Interviewer: What is the target?

Designer: A fibronectin type III-like domain-containing protein from Dyella, or possibly one domain of it. The site lies mostly on its beta strands and mixes charged and aromatic side chains.

Interviewer: The target sequence is: MHVGPYRVERDVKPGRNKVVGTLSNVGHARVRTAKVSFRLFDANGRAVGRASDEVHNLKPGQTWKFHAFARGNVSRARLLKVETN

The starting design, a 94-residue minibinder, is: MTKEELKKIIEEAIKEYIKKAKEGYGSEEEFSFGGVSPSDARRFTIFKLKKNFPELKEPIEELEDILEEFEAKELLSIDYYYNEMLDYLKKYLQ

Predicted starting complex, target first:
């Protein structure tokens, strides 16, 4: 699995955010479930929570655009892990 | 508009999303089709509901906000989304 560039996007409504990016299956087998998880930070670098999103049946060569929803004052996100089974 | 028509539109939107997601690589700016994501199924279905039921725009937006609040806390299944969208919106029909 390969995680592409990702960023925090803010909604029109204050305090509503998502981490948006791509997850690609660069292997040779179908992935039955993949979950991306992020640690979230405010503008002062303090951890303020986590955000996750998941996909099923990602075939070799497919790319999924994730939207990991988060609430609060989120400025940055850092990839924690990609879980597959 | 009846509860049965609502149910049909939600079911057809979810089926359409799953078909496009399994067929692969098409995308629109808000919708990328590769793999089956429950949150994308919900987003796609909300889009179809807004398009088919403009008279329910406000209840649909309220439902969208509620579901996004849940998504911020935990990952949800397509079955959960189907039932929640149907149960919430059917209150505005008949």
């Amino acid at each position: 699995m390969h995680v592409g560039p990702y960023r925090v996007e803010r909604d029109v409504k204050p305090g509503r955010n998502k981490v948006v990016g791509t997850l690609s299956n660069v292997g040779h087998a179908r992935v039955r479930t993949a979950k991306v998880s992020f640690r979230l930070f405010d503008a002062n670098g303090r951890a303020v929570g986590r955000a996750s999103d998941e996909v099923h049946n990602l075939k070799p060569g497919q790319t999924w655009k994730f939207h990991a929803f988060a609430r609060g004052n989120v400025s940055r996100a850092r990839l924690l892990k990609v879980e597959t089974n | 508009m009846t509860k049965e028509e609502l149910k049909k539109i939600i079911e057809e939107a979810i089926k359409e999303y799953i078909k496009k997601a399994k067929e692969g690589y098409g995308s629109e700016e808000e919708f990328s089709f590769g793999g089956v994501s429950p949150s994308d199924a919900r987003r796609f279905t909300i889009f179809k509901l807004k398009k088919n039921f403009p008279e329910l725009k406000e209840p649909i937006e309220e439902l969208e906000d509620i579901l996004e609040e849940f998504e911020a806390k935990e990952l949800l299944s397509i079955d959960y989304y189907y039932n929640e969208m149907l149960d919430y919106l059917k209150k505005y029909l008949q």

How do they meet?

Designer: Every structure and effect on binding here is computed, not measured. Binder residues 36 to 40 lie against target D53 to H56 and W64. The binder's third helix faces target K13, R16, F69 and R71.

Interviewer: Binder L75 rests on target K35, S52, D53 and E54, while its loop neighbour E74 has no steady contact. Give me a call on E74K+L75I: keep, cut, or indifferent?

Designer: Keep; predicted binding improves, so this becomes the best design so far, the base for the next step. Binder I75 retains target S52, D53 and E54, and K74 stays free. Target R71 trades a salt bridge with binder E69 for a backbone hydrogen bond with binder D65. Isoleucine may fit the strand better, but neither mutation is tested alone.

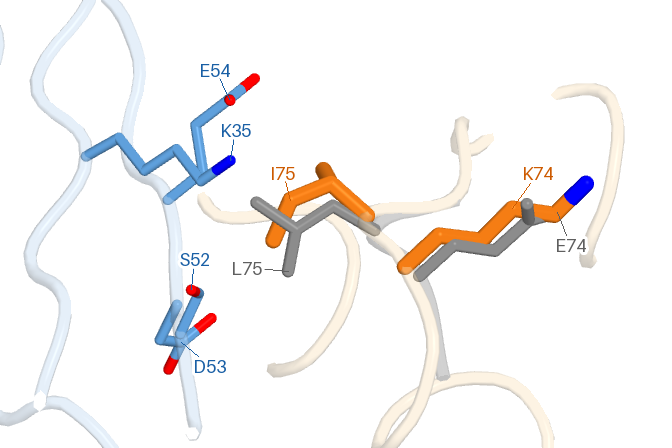
E74K+L75I with target K35, S52, D53 and E54; old side chains are gray, new ones orange and target residues blue. Each close-up shows one of several predicted models, with close polar atoms joined by dashes; the discussion ignores those that don't recur across predictions.

Interviewer: Binder E68 forms a salt bridge with target R16, leans on F69 and sits near D11. Binder A72 touches target A70. Characterise the effect of E68D+A72V.

Designer: Unfavourable: modelled binding suffers greatly. Binder D68 keeps target F69 but loses the bridge, and binder V72 has no steady partner. Shorter reach or added bulk could be responsible.

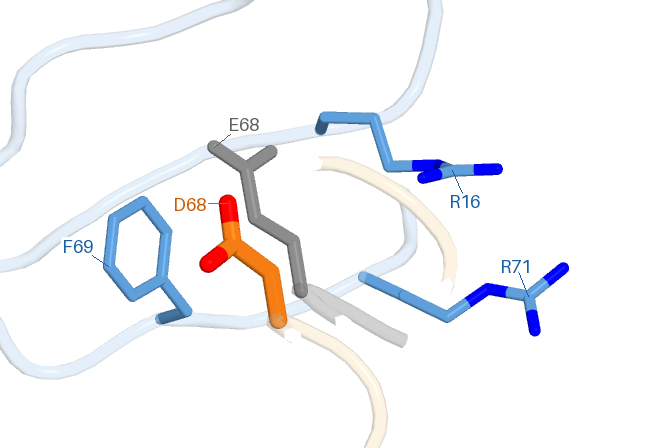
E68D with target R16, F69 and R71.

Interviewer: Binder K15, in the first helix, makes no lasting target contact. Rate K15E.

Designer: Harmful, the prediction says. The glutamate makes none either, so contacts don't explain the drop.

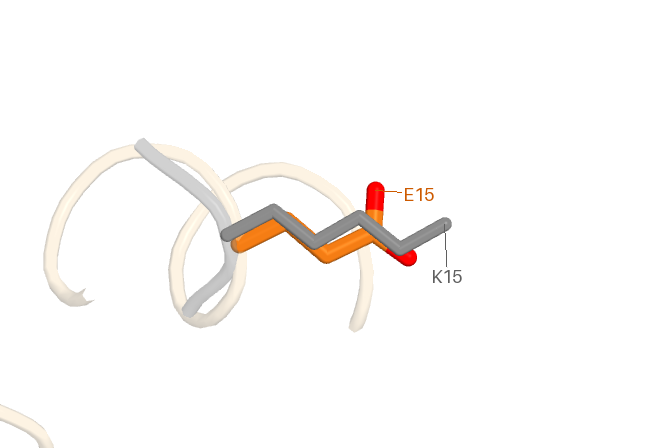
K15E, with no target residue close enough to draw.

Interviewer: Binder G24, in a loop, grazes target Q62. Does G24V improve on the best design so far?

Designer: No, predicted binding declines sharply, and the binder has no reliable placement. The loop may need glycine's small size or backbone freedom.

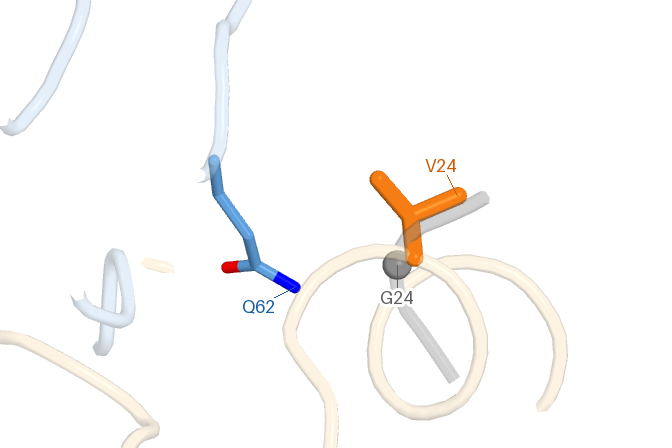
G24V laid onto the earlier pose, with target Q62.

Interviewer: Binder E68 pairs with target R16, and binder E71 just brushes target F69. Would E68R+E71M be a gain or a loss?

Designer: A large predicted loss. Binder R68 touches only target F69, binder M71 has no steady contact, and binder I75 leaves target D53 and E54. Arginine may be repelled by target R16, though the methionine could also contribute.

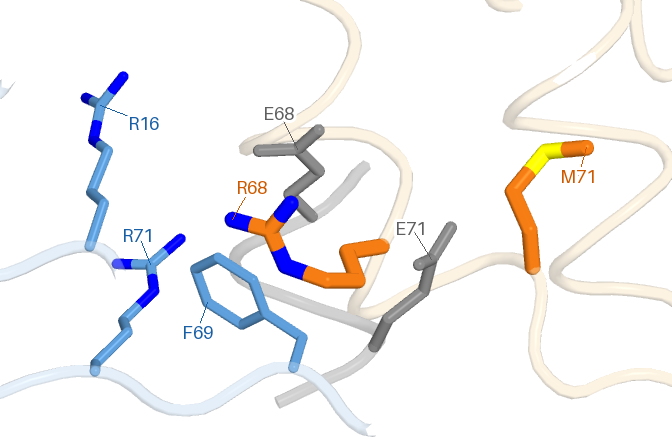
E68R+E71M with target R16, F69 and R71.

Interviewer: Binder I75 covers target S52 to E54, while binder K90, in the fourth helix, has no steady partner. Is I75P+K90L likely to be harmful?

Designer: Yes, it is predicted to be very harmful. Binder P75 touches target K35 and E54, giving up S52 and D53. Proline may distort the loop, although its effect isn't separated from K90L.

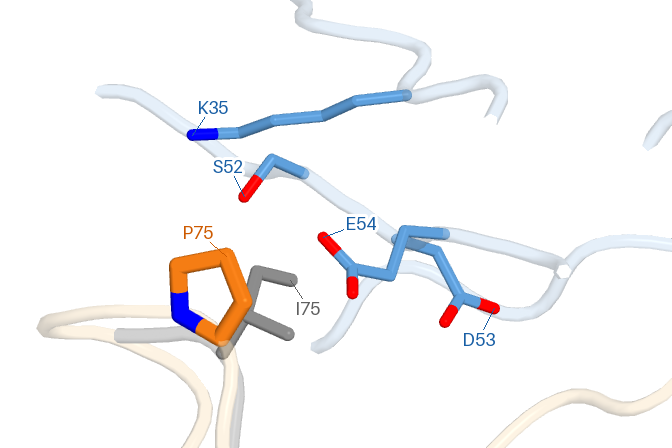
I75P with target K35, S52, D53 and E54.

Interviewer: Binder K22, in the first helix, makes a backbone hydrogen bond to target K59, and binder E68 engages target R16 and F69. Keep, cut, or indifferent on K22R+E68F?

Designer: Indifferent; computed binding is flat, and the pair isn't carried forward. Binder R22 keeps the backbone bond, while F68 lies against target R16, F69 and R71. Broader packing, with no acid beside target D11, may offset the lost salt bridge.

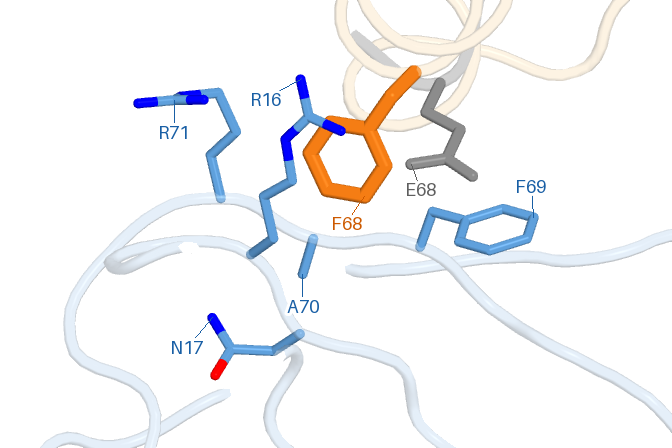
E68F with target R16, F69 and R71.

Interviewer: In a binder loop, V36 pairs backbone to backbone with target H56. Binder S37 hydrogen-bonds to the backbone of target E54 and nestles against V55 and W64. Characterise V36L+S37K.

Designer: Strongly unfavourable in the prediction, with no convincing complex. Lysine may be too long for serine's niche, or leucine may disturb the backbone pairing.

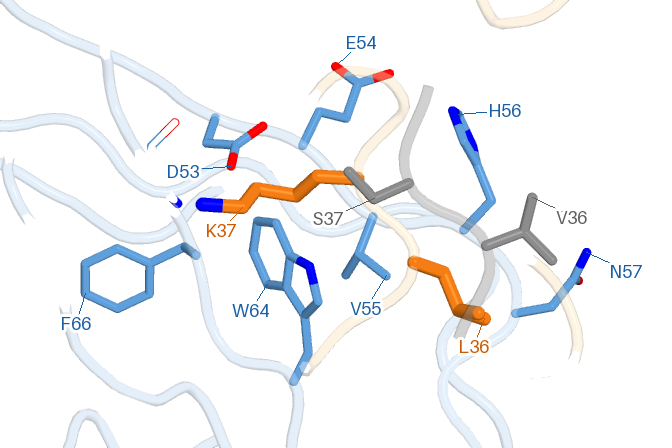
V36L+S37K laid onto the earlier pose, with target E54, V55, H56 and W64.

Interviewer: Rate E68D alone, shortening the binder acid that reaches target R16.

Designer: Very harmful to predicted binding, even without A72V. Binder D68 retains only target F69. Binder E69 picks up a bridge to target R16, but binder S39 loses its hydrogen bond to target D53. Charge apparently isn't enough without reach.

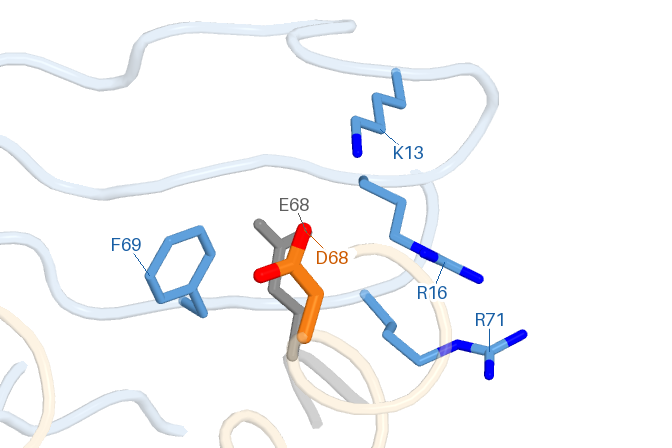
E68D with target K13, R16, F69 and R71.

Interviewer: Back to binder G24, at the edge of target Q62. Does G24F beat the best design so far?

Designer: No, expected binding falls steeply, and the pose is uncertain. With both valine and phenylalanine faring badly, this loop probably has little tolerance for bulk.

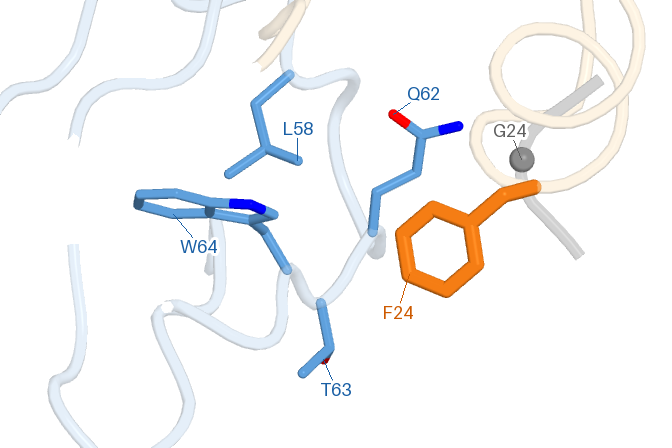
G24F laid onto the earlier pose, with target L58, Q62, T63 and W64.

Interviewer: Binder E23 skims target Q62, and binder S37 sits against target E54, V55 and W64. Is E23P+S37H a gain or a loss?

Designer: A heavy predicted loss, leaving no trustworthy pose. Proline could disrupt the end of the first helix, and histidine could crowd serine's place.

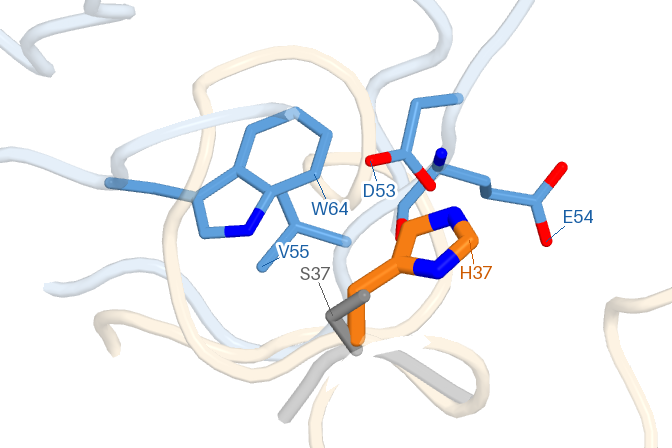
S37H laid onto the earlier pose, with target D53, E54, V55 and W64.

Interviewer: Binder K22 has its backbone bond to target K59, and binder E69 hardly reaches target R71. Is K22E+E69D likely to hurt?

Designer: No, it is predicted to help, and both mutations carry forward. Binder E22 keeps the backbone bond, and D69 gains a salt bridge to target R16. That bridge may matter, as may removing a positive charge near target K59; the credit can't be divided.

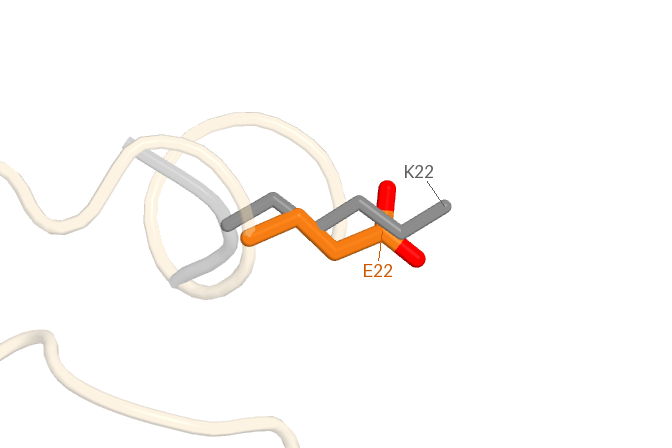
K22E, with no target residue close enough to draw.

Interviewer: Binder E68 and E71 now both rest on target F69. Your call on E68P+E71K?

Designer: Cut; modelled binding is far worse. Binder P68 has no steady contact, K71 only grazes target S52, and binder I75 comes off its target strand. Proline plausibly bends the third helix, though lysine may share the blame.

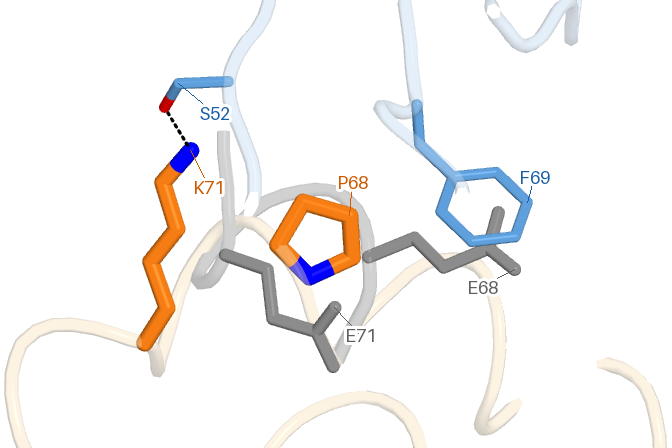
E68P+E71K with target S52 and F69, the old binder laid onto the new pose.

Interviewer: In the binder's second helix, S39 hydrogen-bonds to target D53, and binder R42 lightly touches target F69. Characterise S39D+R42Y.

Designer: Unfavourable: predicted binding suffers badly, and no dependable pose emerges. Aspartate could repel target D53, but the tyrosine's part is unknown.

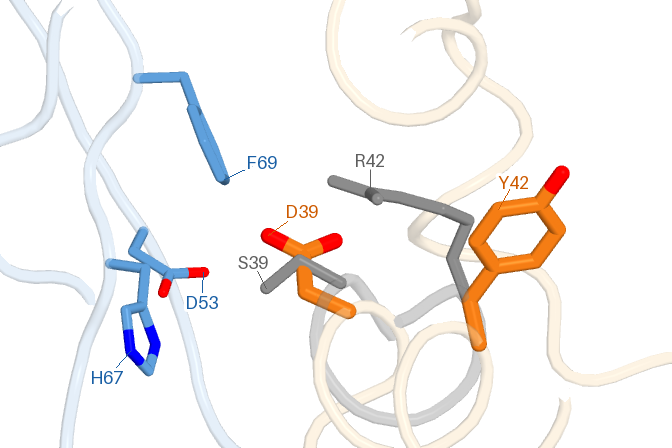
S39D+R42Y with target D53, H67 and F69.

Interviewer: Binder E71, in the third helix, lies against target F69. Rate E71F.

Designer: Beneficial, by the prediction, and it joins the best design so far. Binder F71 contacts both target F69 and D53. A ring probably suits the aromatic neighbour while removing a negative charge near the acidic one.

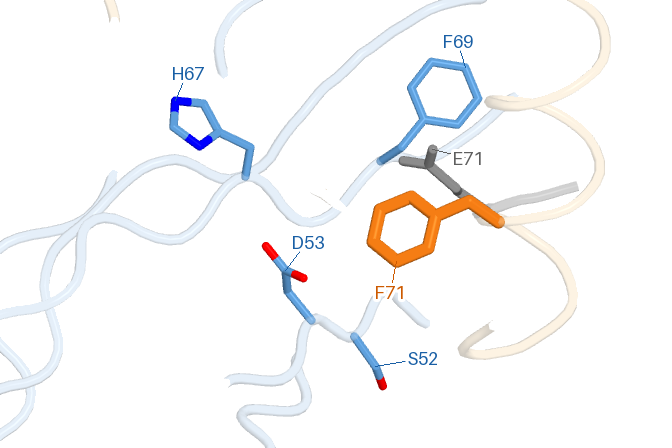
E71F with target S52, D53, H67 and F69.

Interviewer: Binder E68 bridges to target R16 and touches F69, but remains near the like-charged target D11. Does E68Q improve binding?

Designer: No, computed binding drops a long way. Binder Q68 keeps only target F69, and binder I75 loses target S52. Glutamine has the length, but seemingly offers neither glutamate's charge nor phenylalanine's broad packing.

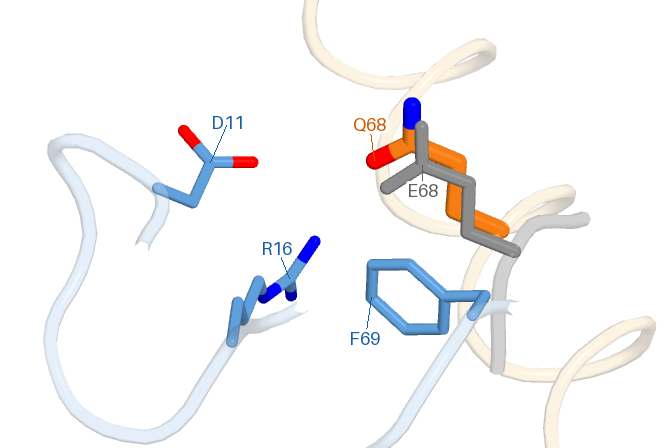
E68Q with target D11, R16 and F69.

Interviewer: Binder D69 now forms salt bridges with target R16 and R71. Would D69Y be a gain or a loss?

Designer: A predicted loss. The tyrosine spreads over target R16, N17, F69, A70 and R71 and adds hydrogen bonds. However, aspartate's bridges vanish, as do binder E68's bridge and binder F71's packing. The new contacts apparently don't repay those displaced.

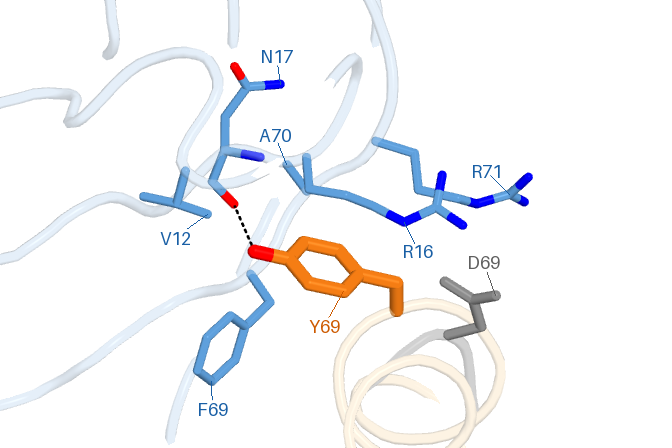
D69Y with target R16, N17, F69, A70 and R71.

Interviewer: Binder E22 has the backbone bond to target K59, and binder I75 spans target S52 to E54. Is E22D+I75V likely to be harmful?

Designer: Yes, severely so in the prediction. Binder D22 keeps its bond, but V75 reaches only target E54. Valine may be too small, though the mutations aren't tested separately.

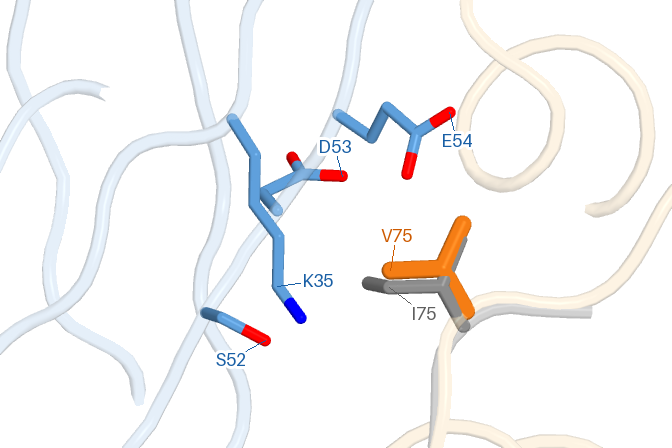
I75V with target K35, S52, D53 and E54.

Interviewer: Which design comes out best overall?

Designer: The one carrying K22E+E69D+E71F+E74K+L75I. Its predicted binding is far better than the starting design's, and its interface is modelled with confidence.

Its sequence is: MTKEELKKIIEEAIKEYIKKAEEGYGSEEEFSFGGVSPSDARRFTIFKLKKNFPELKEPIEELEDILEDFFAKKILSIDYYYNEMLDYLKKYLQ

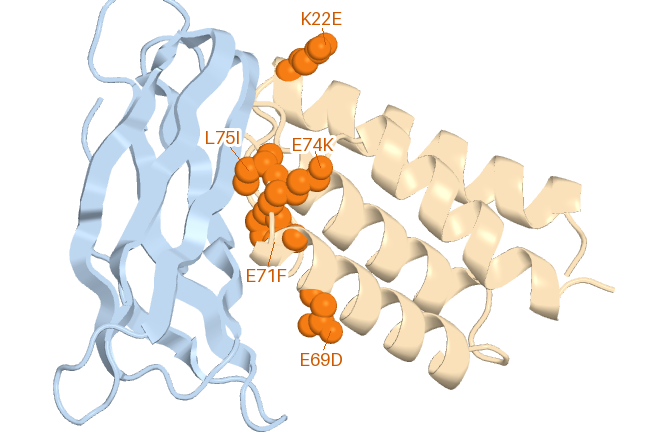
The final complex, with the target pale blue, the binder pale orange and side chains that differ from the start as orange spheres.

Interviewer: What does this target want from a binder?

Designer: The predictions favour preserving binder V36's backbone pairing with target H56, and the small hydrogen-bonding serines at binder 37 and 39. They favour acids at binder 65, 68 and 69, facing target K13, R16 and R71. Binder 68 prefers glutamate, although phenylalanine is tolerated alongside K22R. An aromatic ring at binder 71 suits target F69, and isoleucine at binder 75 covers target S52 to E54.

They disfavour bulk at binder 24, aspartate or glutamine at 68, tyrosine at 69 and, for unclear reasons, glutamate at 15. On the weaker evidence of paired mutations, they also argue against large residues at binder 37, an acid at 39, arginine or proline at 68, and proline or valine at 75.